The target was a tetratricopeptide repeat protein from Nitrososphaerota: MAPLFRYPKRRLRKMVQKGEYAEALQYGMSIEPEYAEDHDFLFIMGSIYYIMEEPRSAIKYLDHAVSLRPDDIEALMLMTNAHLSLKQRQEAASCCMHILKVDPGHTEAKSLLGDLQG

The starting binder was a 125-residue nanobody: QVQLVESGGGSVQAGGSLRLSCAASGSTSSIRTMGWFRQAPGKEREGVAALLTSNGSTYYANSVKGRFTVSLDNAKNTVYLQMNSLKPEDTALYYCAASRVPLLGTIHDYLYPYWGQGTQVTVSA

Co-folded model of the target and the binder:
Amino acid sequence: MAPLFRYPKRRLRKMVQKGEYAEALQYGMSIEPEYAEDHDFLFIMGSIYYIMEEPRSAIKYLDHAVSLRPDDIEALMLMTNAHLSLKQRQEAASCCMHILKVDPGHTEAKSLLGDLQG
Amino acid sequence: QVQLVESGGGSVQAGGSLRLSCAASGSTSSIRTMGWFRQAPGKEREGVAALLTSNGSTYYANSVKGRFTVSLDNAKNTVYLQMNSLKPEDTALYYCAASRVPLLGTIHDYLYPYWGQGTQVTVSA
């Protein structure tokens, strides 16, 4: 039987699903050298930091995830939320414009961009 | 802590409607996102809909857009899922979930720390 440490991303996701966020970050940092260019890893790490109300760290990981998959609207939406929590209106607007480039009909991004530029 | 209790599940024929309720109790003022998820037999749990408590903004999975509506009654700390034009493919155990941070545009179950026990929805052909 293969233990979960042979499947590091699966183990990381399971820790997050259990609400073990601090433990998940610690584990994620230990495997980061191997997964530093893996979009799913970066997205999960950014998500955990955001949930733990560490938006600057969240943005770092999510920005890297977006650099690997520029059409990842979910990562862009989390980045938008993280920028807003830091009151970084211009940066949040930039994320919304990026979302609209990928999906011009994206209702939430349109509404947010209108509020941020008004 | 936050406790979530779903209700309103049941059996309907295809084309019918159901309204699910999720009553939140405990530290409810800290909730920023309410979400609905479902799990069909033999499938992974998937996100259905989400709502931001601050302004009522909503998000829907593509498979339910136009048929399902999520809404919030702040006075009752209750979120609803109105499910119209139901299909057999909508048969699942439906869960309510909550998070203390905004999560609009992202409905991955691992982002939600608080969960109800689920209510069954069965749609017959």

The site was mostly helical, with nonpolar and aromatic target residues (Val16, Tyr21, Phe43, Tyr50, Ile51, Met77, Leu78, Leu112) interspersed with polar ones (Arg13, Gln17, Ser47, Glu74, Asn81, Glu108). The nanobody initially engaged it through CDR3, between Val101 and Pro113. Numbering runs sequentially along each chain and follows no antibody scheme.

All structures and effects were computed, and none was measured experimentally. Each trial was built on and compared with the best design so far, called the reference.

In trial 1, the T106Y variant's predicted affinity stayed level with the reference. Binder Thr106 had only grazed target Phe43, Glu74 and Leu78, whereas tyrosine rested against all three. Binder Leu103 and Leu111 lost contact with target Tyr50 and Ser47, respectively, which may have offset the gain.

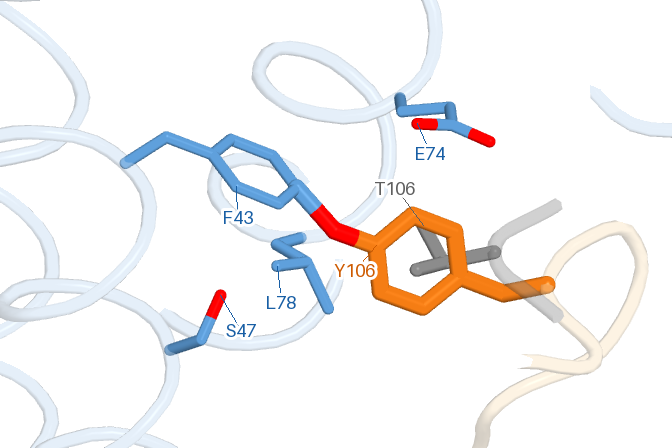
T106Y is shown with the old side chain gray, the new one orange, and target Phe43, Ser47, Glu74 and Leu78 blue. Dashes in these pictures mark polar contacts in a single prediction; the text goes by what most predictions agree on, which may be fewer bonds.

The computed binding verdict on L103V in trial 2 was steady. The shorter valine largely withdrew from target Tyr50, while binder Tyr110 picked up target Phe43 and Ser47, possibly in compensation.

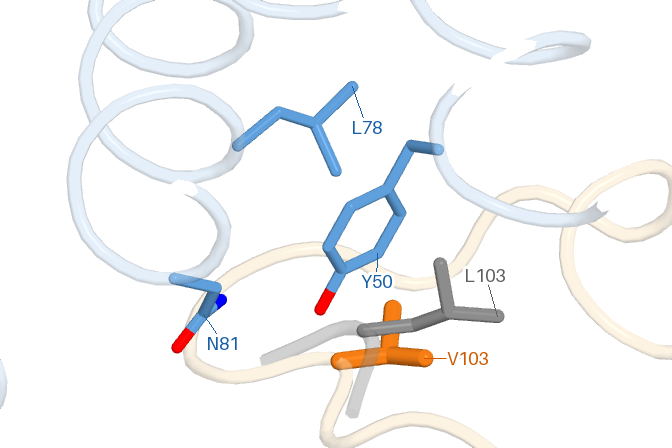
L103V is shown beside target Tyr50, Leu78 and Asn81.

In trial 3, G105R moved predicted binding in neither direction. Arginine leaned on target Glu74, which glycine had scarcely reached, but the pose shifted and the binder's Leu103 and Leu111 came away from target Tyr50 and Ile51. A positive charge beside this glutamate brought no net benefit.

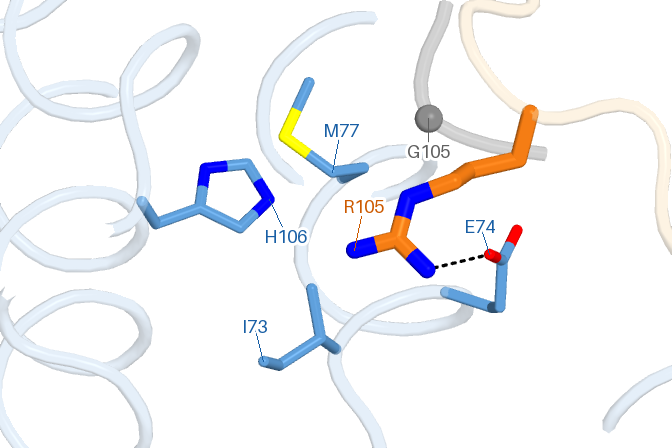
G105R is shown near target Glu74 and Met77.

All told, the V101Y variant of trial 4 was predicted to bind no differently. Valine had lain against target Tyr50 and Ile51; tyrosine kept Ile51 but exchanged Tyr50 for Tyr21. Binder Tyr110 lost target Gln17, and binder Leu111 lost target Ile51.

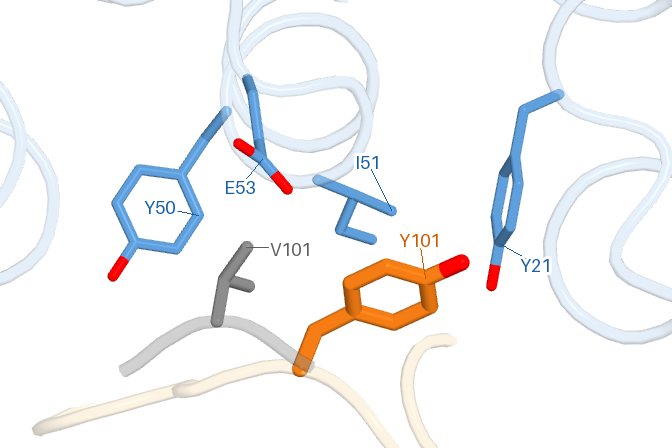
V101Y is shown with target Tyr21, Tyr50 and Ile51.

In trial 5, the P102T variant performed far better than the reference in the predictions, and replaced it. Threonine kept proline's backbone hydrogen bond to target Tyr50, and the differences lay elsewhere. New hydrogen bonds joined the binder's Leu104 backbone to target Asn81 and binder Thr106 to target Glu74. Tyr59 of CDR2 took over from Leu104 against target Glu108, while binder His108 and Tyr110 left target Phe43 and Gln17. Removing proline's backbone constraint plausibly let the loop settle differently.

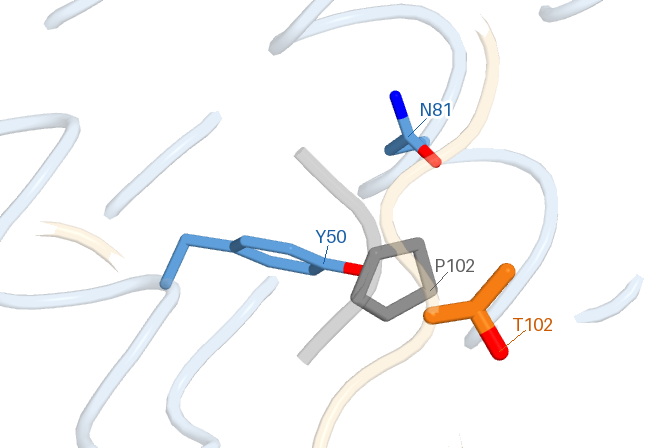
P102T is shown with target Tyr50 and Asn81.

For the L111F variant in trial 6, predicted affinity fell sharply. Leucine had contacted target Ile51, and phenylalanine also reached Ser47 and Leu78, but binder Thr106 lost its hydrogen bond to target Glu74. The ring may have been too bulky to fit without disturbing the loop.

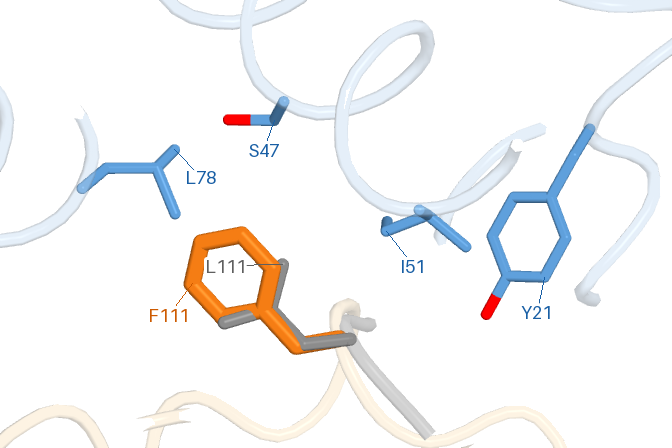
L111F is shown among target Ser47, Ile51 and Leu78.

In trial 7, the verdict on Y59F/G105A/Y112I was that modelled binding worsened greatly. Binder Phe59 still met target Glu108, but positions 105 and 112 lost their faint target contacts. The pose moved, breaking the hydrogen bonds from binder Thr106 to target Glu74 and from the binder's Tyr110 backbone to target Tyr21. No single change could be blamed.

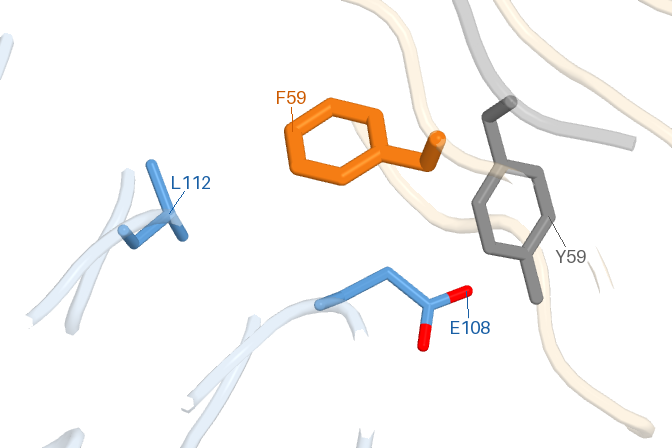
Y59F is shown with target Glu108 and Leu112.

With S99Y in trial 8, the direction of predicted binding was steeply downward. Tyrosine pressed on target Ile51, which serine had only brushed. The binder shifted, losing its Tyr59 contact with target Glu108 and its backbone hydrogen bonds to target Asn81 and Tyr21. This suggested too little room for a large ring.

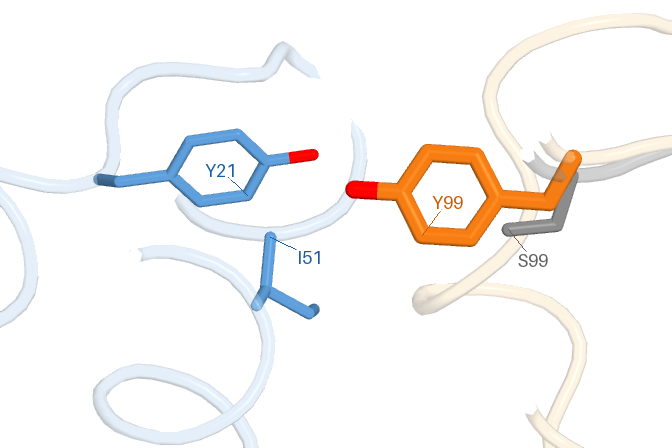
S99Y is shown near target Tyr21 and Ile51, with the old binder laid onto the new pose.

Overall, the Y59G variant of trial 9 was expected to bind much more weakly. Removing the ring ended this position's contact with target Glu108, and binder Thr106 and Tyr110 lost their hydrogen bonds to target Glu74 and Tyr21. The CDR2 side chain may thus have helped to position CDR3.

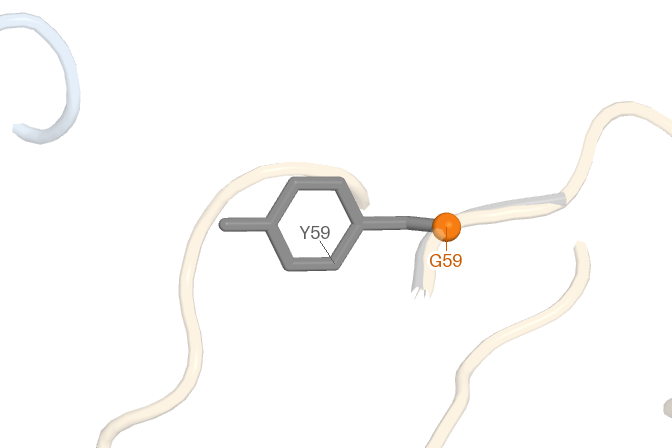
Y59G is shown with the old binder laid onto the new pose.

In trial 10, the Y110L variant was computed to perform better than the reference and was carried forward. Tyrosine had contacted target Val16, Phe43 and Ser47, with a backbone hydrogen bond to Tyr21. Leucine instead lay against target Arg13, Val16 and Gln17, while binder His108 and Leu111 regained target Phe43 and Ser47. An aliphatic side chain probably suited the valine and the carbon stems of its polar neighbours.

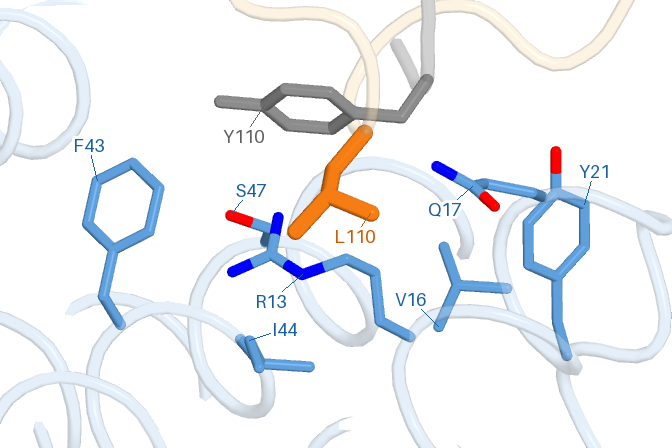
Y110L is shown with target Arg13, Val16, Gln17, Tyr21, Phe43 and Ser47.

For the L110D variant in trial 11, predicted affinity fell. Aspartate kept target Val16 and made a backbone hydrogen bond to Tyr21, but lost Arg13 and Gln17. No salt bridge to the arginine appeared, so the charge seemed a poor trade for nonpolar contact.

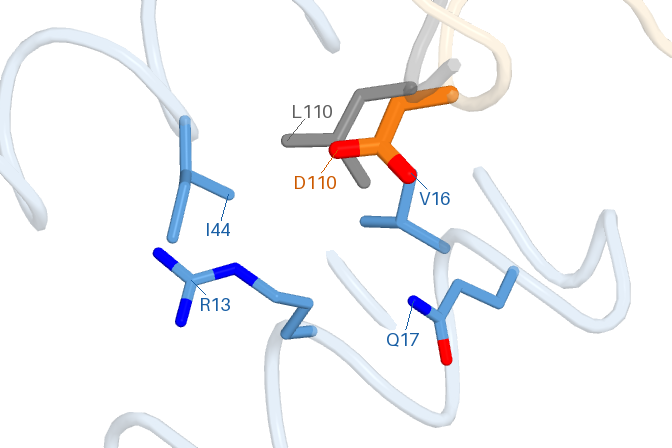
L110D is shown beside target Arg13, Val16 and Gln17.

The verdict on L104T in trial 12 was that computed binding held steady. Threonine retained the backbone hydrogen bond to target Asn81 and added one through its side chain, but gave up leucine's contact with target Leu112. The effects apparently balanced, and the reference kept leucine.

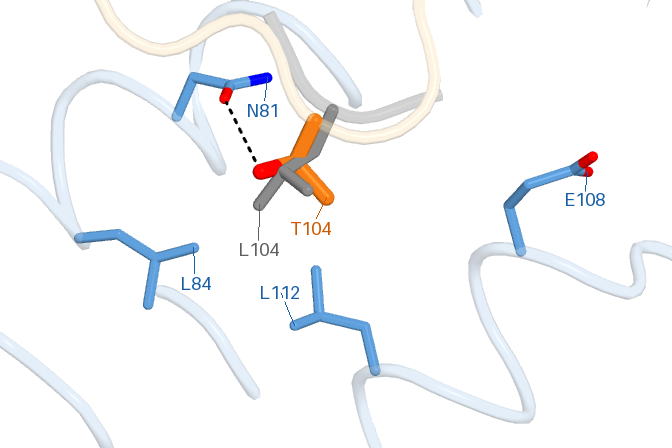
L104T is shown with target Asn81 and Leu112.

In trial 13, L110P sent predicted binding sharply downward. Proline made a backbone hydrogen bond to target Tyr21 but lost leucine's packing against target Arg13, Val16 and Gln17. That loss, perhaps compounded by a stiffer backbone, could explain why the penalty exceeded aspartate's.

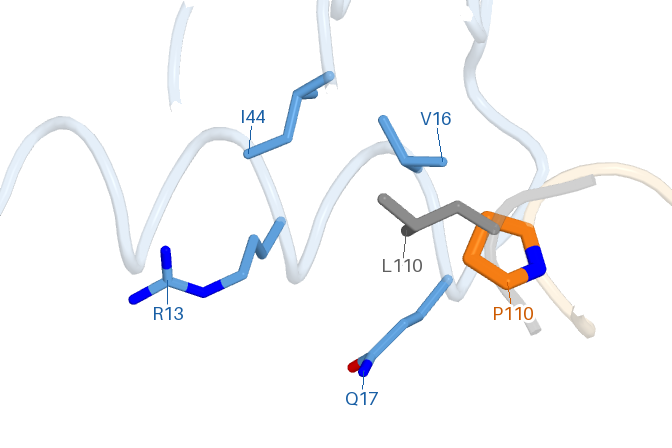
L110P is shown near target Arg13, Val16 and Gln17.

Taken together, L104Y/T106L/H108N in trial 14 gave a variant predicted to bind more strongly, which became the reference. Binder Tyr104 preserved leucine's interactions with target Asn81 and Leu112, and also rested on target Glu108 and hydrogen-bonded to its backbone. Binder Leu106 traded threonine's hydrogen bond to target Glu74 for nonpolar contact with Met77 and Leu78. Binder Asn108 bonded to that glutamate instead, giving up histidine's contact with target Phe43, and the binder's Leu110 backbone bonded to target Tyr21. The changes looked complementary, but none was tested alone.

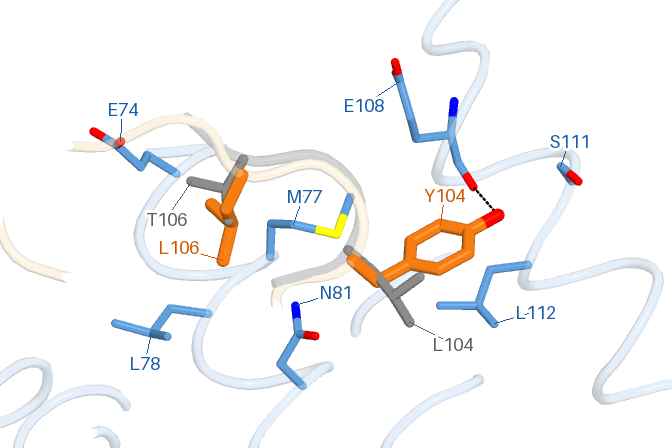
L104Y/T106L is shown with target Glu74, Met77, Leu78, Asn81, Glu108 and Leu112.

In trial 15, the L111P variant performed far worse than the reference in the predictions. Leucine had spanned target Ser47, Ile51 and Leu78, whereas proline reached only Ile51. Despite some new contacts elsewhere, binder Tyr104 lost target Glu108 and binder Leu106 lost target Met77, suggesting that the disturbance spread along the loop.

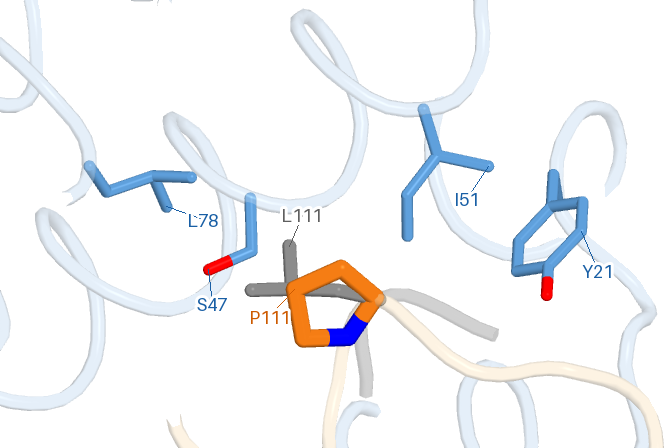
L111P is shown among target Ser47, Ile51 and Leu78.

For the S99D variant in trial 16, predicted affinity dropped. Serine and aspartate both merely skimmed target Ile51, so the contacts did not explain the result.

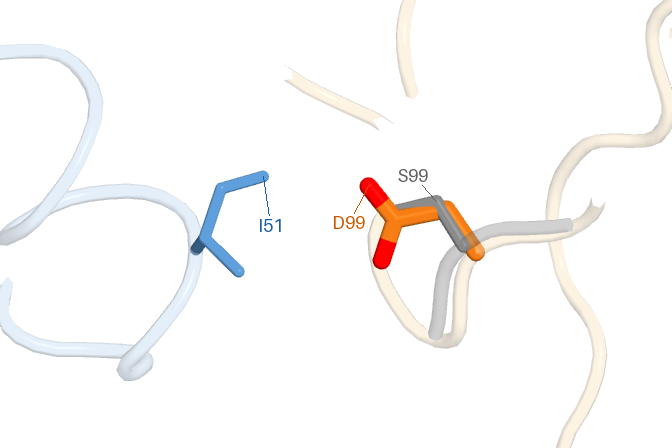
S99D is shown beside target Ile51.

The best design came from trial 14, carried P102T/L104Y/T106L/H108N/Y110L, and had a confidently modelled interface with far better predicted binding than the start: QVQLVESGGGSVQAGGSLRLSCAASGSTSSIRTMGWFRQAPGKEREGVAALLTSNGSTYYANSVKGRFTVSLDNAKNTVYLQMNSLKPEDTALYYCAASRVTLYGLINDLLYPYWGQGTQVTVSA

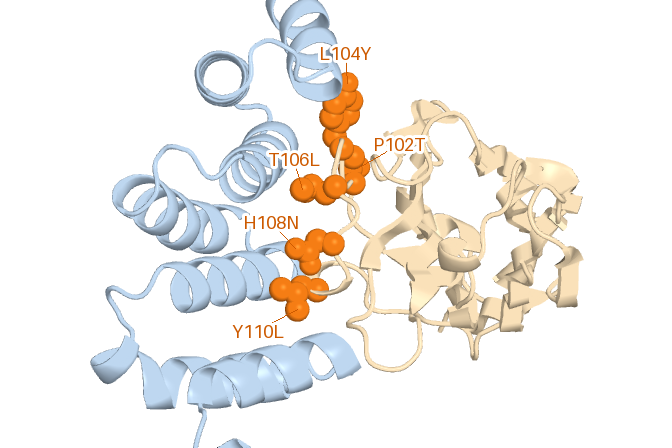
The final complex is shown with the target pale blue, the binder pale orange, and side chains that differ from the start as orange spheres.

Against this target, the predictions favored a CDR3 that combined nonpolar packing with backbone hydrogen bonds to target Tyr50, Asn81 and Tyr21. The clearest preferences were threonine over proline at binder position 102, and leucine at 110, facing target Arg13 and Val16. They also favored keeping binder Leu111 against target Ile51, and an aromatic residue at binder position 59 against target Glu108. Binder Tyr104, nonpolar Leu106 and hydrogen-bonding Asn108 were favored as a set, meeting target Glu108, the Met77 and Leu78 patch, and Glu74, respectively. Binder Val101 and Leu103 covered target Tyr50, though each tolerated the one alternative tried.

The predictions disfavored proline at binder positions 110 and 111, aspartate at 99 and 110, large rings at 99 and 111, and loss of the side chain at 59. Extra contact from a bulkier residue generally did not pay when it cost interactions elsewhere in the loop.